# Redesigning an antibody Fv against a DtxR-type helix-turn-helix protein

A glutamate near the start of a helix sat at the centre of this binding site, surrounded by side chains from both antibody chains. It belonged to the target, an HTH DtxR-type domain-containing protein from unclassified Lachnospiraceae.

Target sequence: MKKKKSVEDYLKTVYILSKNKDVHGADIARAIGVSRPTVCVSLKALEEEGYILMDDAREVHLTEKGLQIAEETYERHNTLC

Starting Fv: VH: DVQLQESGPSLVKPSQTLSLTCSVTGDSFTRESLSWIRKFPGNRLEYMGYVAKEGAPYYNPSLKSRISITRDTSKNQYYLDLNSVTTEDTATYYCANRQFQYWGQGTLVTVSA VL: DIVLTQSPATLSVTPGNSVSLSCRASQSIDNFFHWYQQKSHESPRLLIKAASTLVSGIPSRFSGSGSGTDFTLSINSVETEDFGMYFCQQIDNLPTTFGGGTKLEIK

In silico complex, binder last:
Amino acid sequence: MKKKKSVEDYLKTVYILSKNKDVHGADIARAIGVSRPTVCVSLKALEEEGYILMDDAREVHLTEKGLQIAEETYERHNTLC
Amino acid sequence: DVQLQESGPSLVKPSQTLSLTCSVTGDSFTRESLSWIRKFPGNRLEYMGYVAKEGAPYYNPSLKSRISITRDTSKNQYYLDLNSVTTEDTATYYCANRQFQYWGQGTLVTVSA
Amino acid sequence: DIVLTQSPATLSVTPGNSVSLSCRASQSIDNFFHWYQQKSHESPRLLIKAASTLVSGIPSRFSGSGSGTDFTLSINSVETEDFGMYFCQQIDNLPTTFGGGTKLEIK
Repeated sequence: MKKKKSVEDYLKTVYILSKNKDVHGADIARAIGVSRPTVCVSLKALEEEGYILMDDAREVHLTEKGLQIAEETYERHNTLC
Repeated sequence: DVQLQESGPSLVKPSQTLSLTCSVTGDSFTRESLSWIRKFPGNRLEYMGYVAKEGAPYYNPSLKSRISITRDTSKNQYYLDLNSVTTEDTATYYCANRQFQYWGQGTLVTVSA
Repeated sequence: DIVLTQSPATLSVTPGNSVSLSCRASQSIDNFFHWYQQKSHESPRLLIKAASTLVSGIPSRFSGSGSGTDFTLSINSVETEDFGMYFCQQIDNLPTTFGGGTKLEIK
């Protein structure tokens, strides 16, 4: 239930973007190709489940739990080639 | 290639503030979160909290009223302040990255009158 | 907080024999779980991440298994350098917590 494809896509996207910039919902919306309201709902769900934390500036940070999923998803994508 | 090193006083008196610095070297650490962990006599490990690169810190609720974790990105340093210490705060203090792959060597802090 | 209970507290073994160390979580944590080794006067060393993934540079005689609440670290053919403390950690829920440790000592 918790490891839906969309969860993995969001966490991987945050992981990739965070290497080069501070990550906000707009960045995620642009990268995934979905509306900002959709991203907002998804980020709140991810935060409630412990995969991310959002700070006062609305920057998105992976938790240790979120980072484990993001790294596994990223490695799986790169190794299938 | 990432190295972490704790520094600060080894002896602190009760009721004072324990202040430690974690100095970081390595190519990619400027965007990483940093955690503080302590090990008590008797081998009990306690996660103290972390600070994100530019985000609010997370603090273990057991320490929330006493702890502050901050950073100075220009110096690549992270700081731990623990207020109002007692002898029960005697421990070896470690800094570590968020994946817990890189740890400092640890610094023993004794709280004693 | 999620409690991790390690057993046994001390494990005595003759080098060359195999051992297993147990860690049990107070609630299901899927595979959000790590194993560490800590020798005297050293920092913790990450051995196994995600319950079963061997960290790069760790000898293949170490392996991890389990999911949910019951986790096992196995050391096949213990070597003298393996003696020391072993800790488990959960990263499923903040604050992350550690087990009380198992001391692996020479028999």

All structures and outcomes here were computed, and none was measured. Heavy- and light-chain residues carry the prefixes H: and L:, numbered sequentially along each chain, and unprefixed residues belong to the target. Each variant was built on, and compared with, the best design so far, called the template.

At the start, that glutamate, Glu64, met H:Tyr47, H:Arg98, H:Phe100 and L:Ile91. The light chain also covered Lys65, Gln68 and Ile69, while CDR-H2 lay against the strand residues Leu53 and His61.

## H:R31W/H:R98Y/H:Q99R/L:A50T

These four replacements were predicted to diminish binding greatly. In the template, H:Arg31 and H:Arg98 formed salt bridges with Asp22 and Glu64, H:Gln99 hydrogen-bonded to Glu71, and L:Ala50 lay against Gln68. The variant could not be placed reliably on the target, so the responsible change remained unknown.

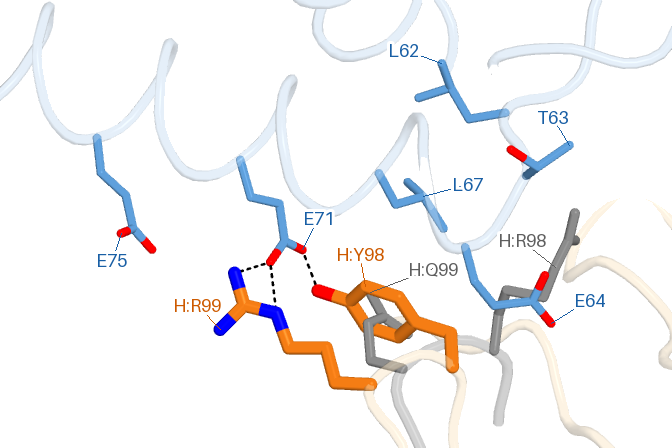
H:R98Y and H:Q99R near Leu62, Glu64, Leu67 and Glu71, with old side chains gray, new ones orange and target residues blue. Only one of the repeated predictions is pictured each time, with dashes for its possible hydrogen bonds; the text counts only contacts that most of the models share.

## H:Y50M/L:N31H

This pair ranked about level with the template and was not kept. L:His31 preserved the hydrogen bonds to Gln68 and reached Glu72, but H:Met50 only grazed Leu53, where the tyrosine had rested. Elsewhere, L:His34 replaced H:Tyr47 as a partner of Glu64, and H:Gln99 lost its bond to Glu71. Gains and losses may have cancelled.

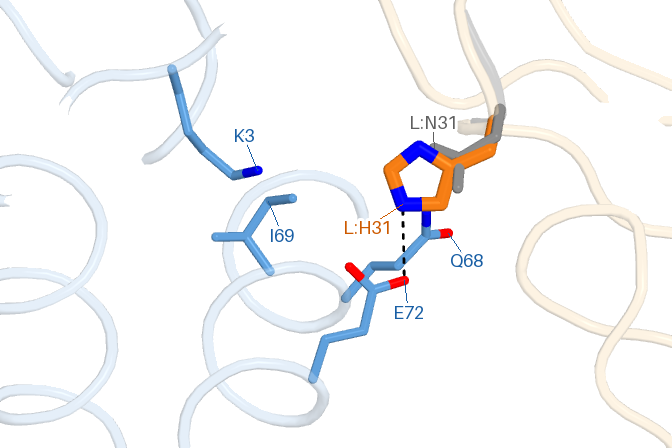
L:N31H beside Gln68, Ile69 and Glu72.

## H:Q99I/L:N31Q

The resulting variant was expected to be a weaker binder. Isoleucine could not reproduce the side-chain hydrogen bond from H:Gln99 to Glu71, and glutamine lengthened the amide with which L:Asn31 had engaged Gln68. With no dependable model of the complex, neither effect could be confirmed.

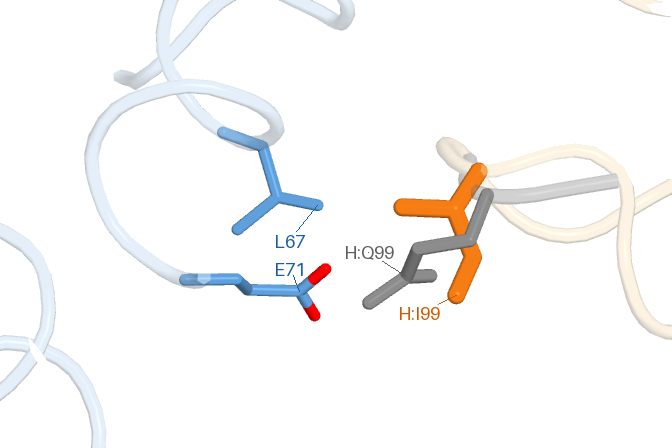
H:Q99I beside Leu67 and Glu71.

## H:R98M/L:D92W

Together, these replacements ranked far lower. They removed the charges that had paired H:Arg98 with Glu64 and L:Asp92 with Lys65, and methionine could not repeat the arginine's hydrogen bond to the Leu62 backbone. Hydrophobic groups may have suited these polar partners poorly, but the variant's position was too uncertain to tell.

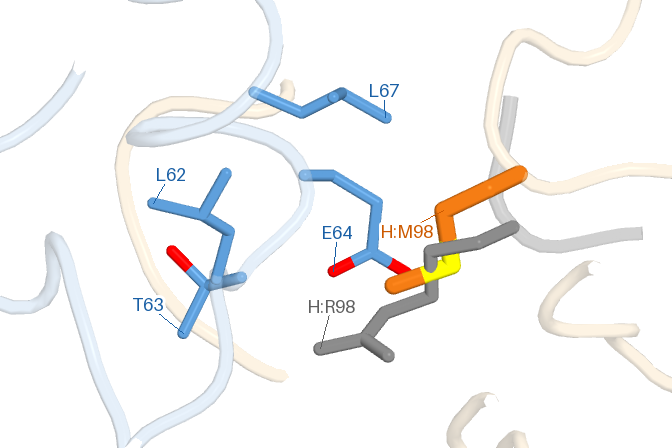
H:R98M beside Leu62, Thr63, Glu64 and Leu67.

## H:R31S

Serine at this CDR-H1 position left predicted binding essentially unchanged, and the template stayed. The arginine had touched Lys21, hydrogen-bonded to the Ser18 backbone and paired with Asp22, whereas serine made no lasting contact. That peripheral network appeared dispensable, perhaps because water competes well for exposed polar groups.

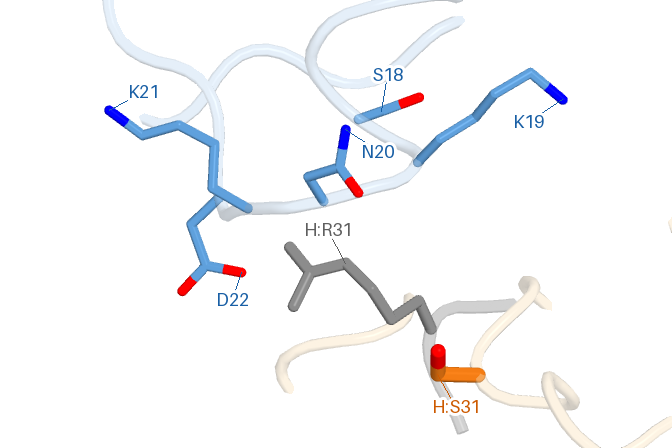
H:R31S near Ser18, Lys21 and Asp22.

## L:F32I

This single CDR-L1 replacement was expected to hurt severely. The ring of L:Phe32 had spread across Lys65, Gln68 and Ile69, and with isoleucine no convincing complex emerged. Hydrophobicity alone was apparently insufficient: a broad, flat ring probably covered this helix face as a shorter, branched side chain could not.

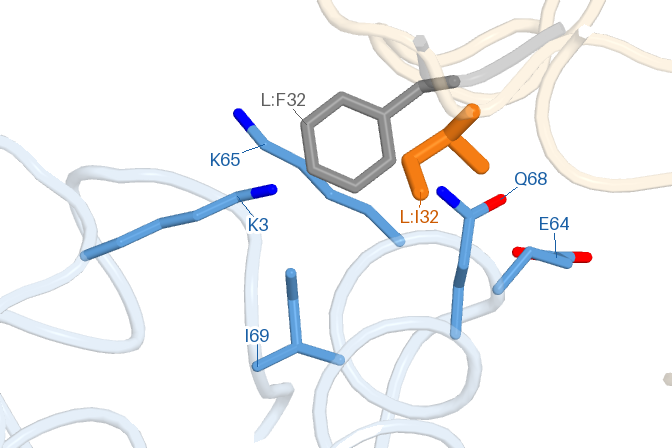
L:F32I, laid onto the template's pose, near Lys65, Gln68 and Ile69.

## H:R31E/H:E54N/H:R98H/L:L94F

The combination made little difference to the ranking and was set aside. H:Asn54 exchanged an unfavourable proximity to Asp22 and Glu59 for hydrogen bonds with Asp55, Glu59 and His61. Neither H:Glu31 nor L:Phe94 held a contact. H:His98 gave up the Glu64 salt bridge but kept the bond to the Leu62 backbone and reached Leu67, suggesting that the bridge was replaceable.

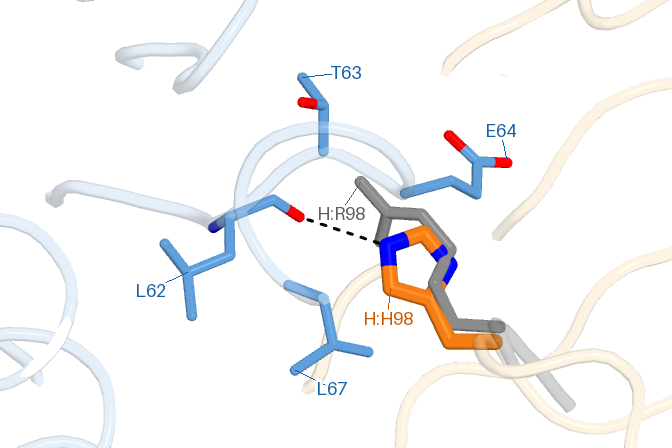
H:R98H beside Leu62, Thr63, Glu64 and Leu67.

## H:A52I/H:R98Q

This variant was predicted to bind more tightly and became the template. H:Ile52 met His61 as alanine had, but with more nonpolar surface. H:Gln98 retained the hydrogen bond to the Leu62 backbone and lay against Glu64 and Leu67, without a salt bridge. H:Tyr58 and L:Leu94 also settled against Leu53. A closer fit may explain the gain, although neither replacement was tested alone.

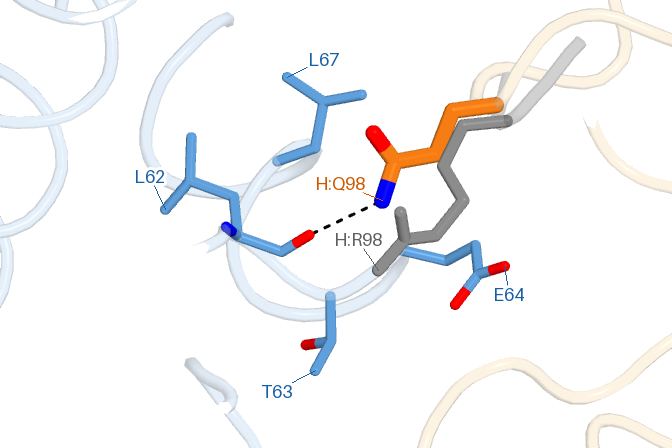
H:R98Q beside Leu62, Thr63, Glu64 and Leu67.

## H:Q99G

Glycine here was predicted to boost binding and was carried forward. The glutamine's contacts with Leu67 and Glu71 disappeared, but the CDR-H3 backbone now hydrogen-bonded to Glu64, and the framework residue L:Lys49 formed a salt bridge with Glu71. Removing the side chain plausibly allowed both, outweighing lost contacts from H:Arg31, H:Tyr47 and H:Tyr58.

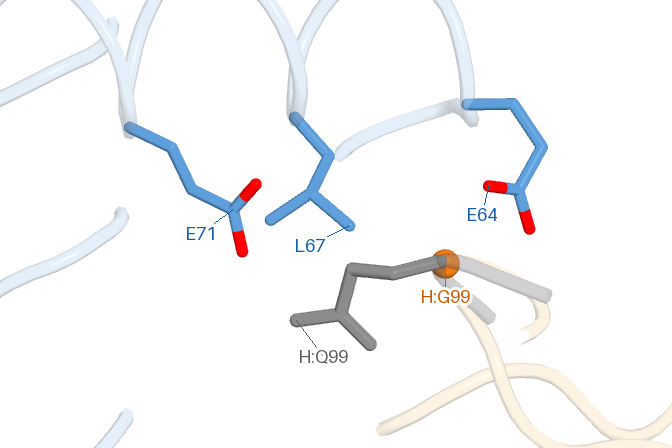
H:Q99G near Glu64, Leu67 and Glu71.

## H:F100M/L:D92R

The double replacement ranked lower than the new template. H:Met100 only brushed Glu64, against which the phenylalanine had rested, and L:Arg92 turned a salt bridge with Lys65 into a meeting of positive charges. H:Gln98 also lost its bond to Leu62. Looser packing and repulsion could both have contributed.

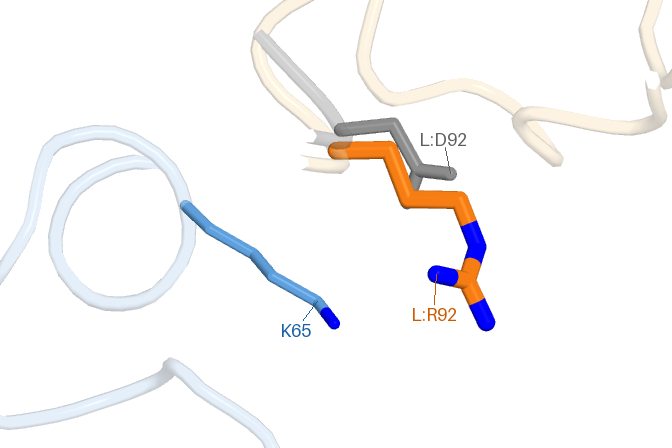
L:D92R beside Lys65.

## H:F100L/L:I91W

With these changes, the Fv was expected to be a much weaker binder. H:Phe100 and L:Ile91 had both bordered Glu64, with the isoleucine also touching Gln68. Shrinking one and enlarging the other may have spoiled the central fit, though no trustworthy binding arrangement was found.

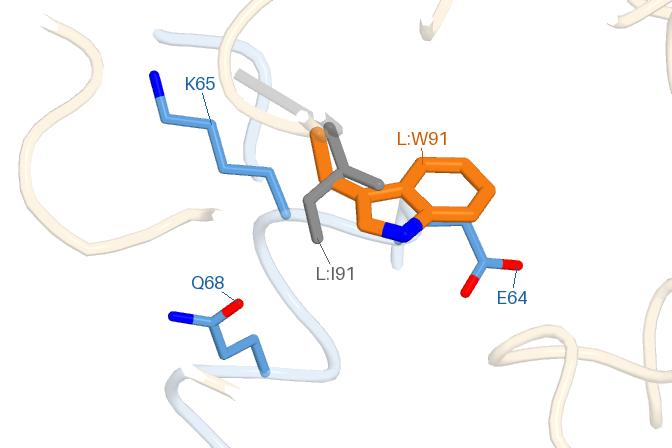
L:I91W near Glu64, Lys65 and Gln68.

## H:S33G/H:Y50F

These modest replacements were predicted to diminish binding sharply. H:Phe50 still lay against Leu53, and H:Gly33 lost only the serine's marginal contact with Glu64. The contacts did not explain so large a drop.

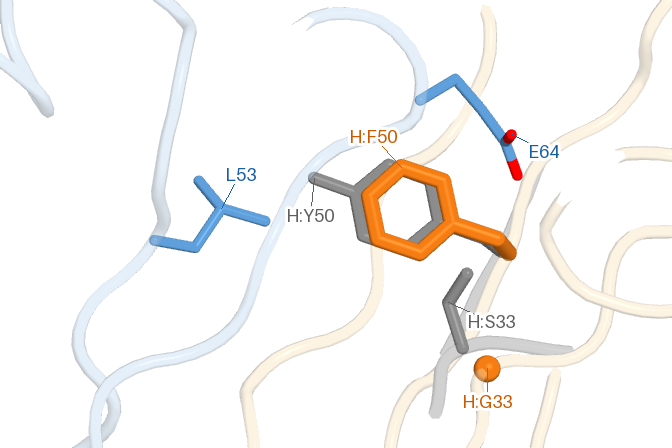
H:Y50F and H:S33G near Leu53 and Glu64.

## H:G99A/H:F100V/L:K49R/L:D92A

This set ranked far below the template. H:Ala99 lacked the glycine's backbone bond to Glu64, H:Val100 scarcely reached that glutamate, and L:Ala92 could not pair with Lys65. L:Arg49 formed its salt bridge with Glu75 instead of Glu71. Several interactions had loosened at once, so no single replacement could be blamed.

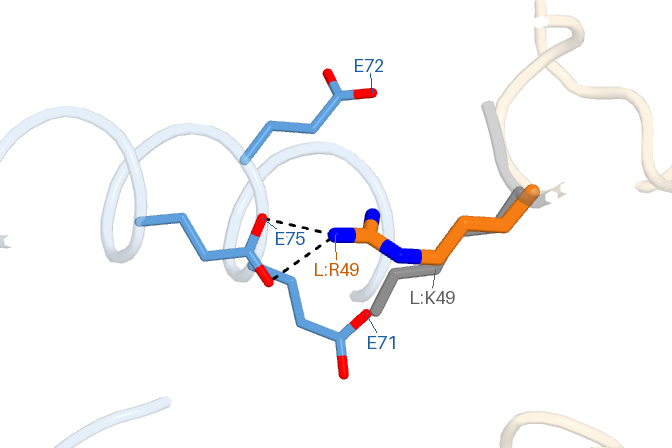
L:K49R near Glu71, Glu72 and Glu75.

## H:K53S/H:G55D/H:P57K/L:N93K

The Fv carrying these replacements was expected to be a stronger binder and became the template. H:Ser53 gave up the lysine's salt bridges with Asp22 and Glu59, H:Asp55 lay against the similarly charged Asp56, and L:Lys93 sat near the positive Lys65. H:Lys57, like the proline, made no persistent contact. Although H:Arg31 regained its bond to the Ser18 backbone, the contacts offered little explanation for the improvement.

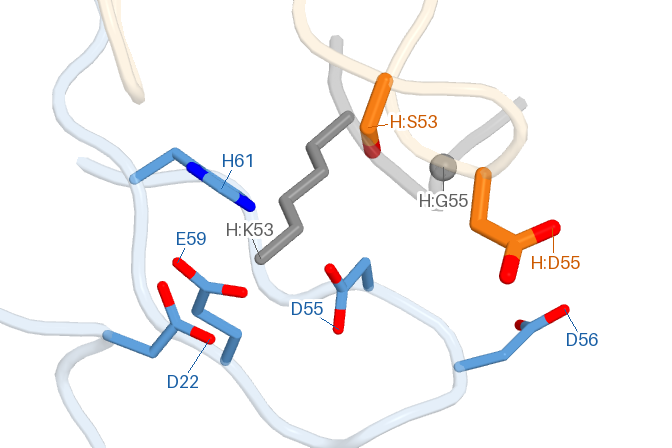
H:K53S and H:G55D near Asp22, Asp55, Asp56 and Glu59.

## L:I91Y

Tyrosine at this CDR-L3 position was predicted to bind far more weakly. It kept the isoleucine's contacts with Glu64 and Gln68, reached Lys65 and hydrogen-bonded to Gln68. However, the L:Asn31 backbone bond to Gln68 and the L:Lys49 bridge to Glu71 were lost. The larger ring probably displaced its neighbours, consistent with the earlier tryptophan variant.

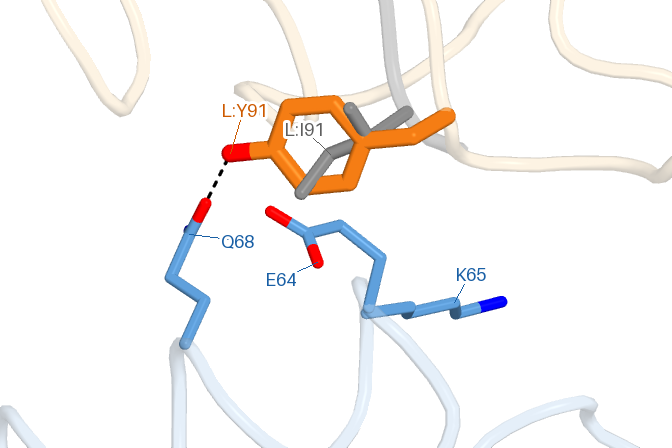
L:I91Y beside Glu64, Lys65 and Gln68.

## H:I52E/H:F100L/L:F33R/L:K49N

These replacements were expected to hurt considerably. They put a charge where H:Ile52 had met His61, removed the H:Phe100 ring beside Glu64, and deleted the charge that paired L:Lys49 with Glu71. L:Phe33 had hardly contacted Gln68, so arginine there may instead have disturbed the antibody's own packing. No reliable complex was obtained to separate these possibilities.

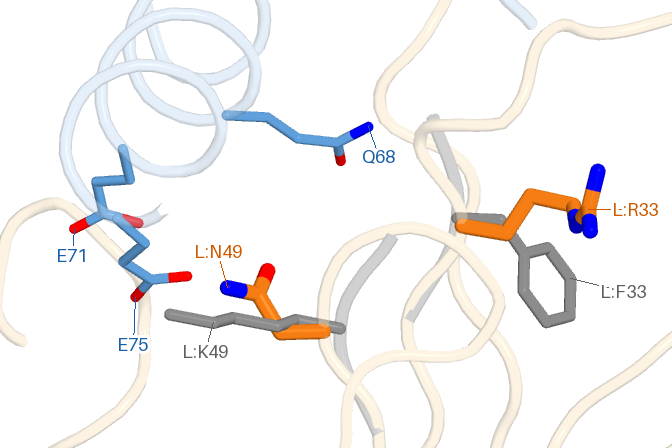
L:K49N and L:F33R, laid onto the template's pose, near Gln68, Glu71 and Glu75.

## What the target wanted from a binder

The best design combined H:A52I/H:K53S/H:G55D/H:P57K/H:R98Q/H:Q99G/L:N93K. It ranked far higher than the starting Fv, and its interface was predicted with confidence.

Final Fv: VH: DVQLQESGPSLVKPSQTLSLTCSVTGDSFTRESLSWIRKFPGNRLEYMGYVISEDAKYYNPSLKSRISITRDTSKNQYYLDLNSVTTEDTATYYCANQGFQYWGQGTLVTVSA VL: DIVLTQSPATLSVTPGNSVSLSCRASQSIDNFFHWYQQKSHESPRLLIKAASTLVSGIPSRFSGSGSGTDFTLSINSVETEDFGMYFCQQIDKLPTTFGGGTKLEIK

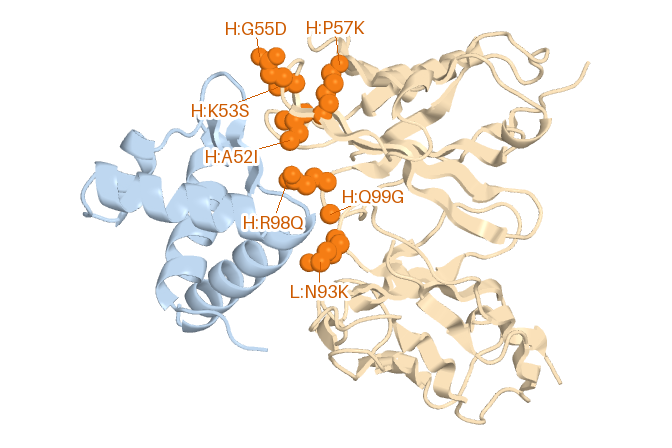
The final complex, with the target pale blue, the binder pale orange and side chains that differ from the start as orange spheres.

The predictions favored a close fit along the helix from Glu64 to Glu71. Single replacements gave the clearest evidence: an aromatic ring at L:32 over Lys65, Gln68 and Ile69, a compact hydrophobic side chain at L:91, and glycine at H:99, whose backbone bonded to Glu64.

Less directly, the predictions supported phenylalanine at H:100, an acid at L:92 facing Lys65, lysine at L:49 facing Glu71, and hydrogen bonding from L:31 to Gln68. Isoleucine at H:52 against His61 and glutamine at H:98 against Leu67 were favored as a pair. H:Tyr50 covered Leu53, while the peripheral H:Arg31 could be exchanged with little effect.

The changes to avoid were a bulky ring at L:91, loss of the ring at L:32 and, on evidence from combined replacements only, smaller side chains at H:100, loss of the acid at L:92, or H:S33G/H:Y50F. Extra contacts did not guarantee a higher rank, and the modelled gains generally left the central packing intact.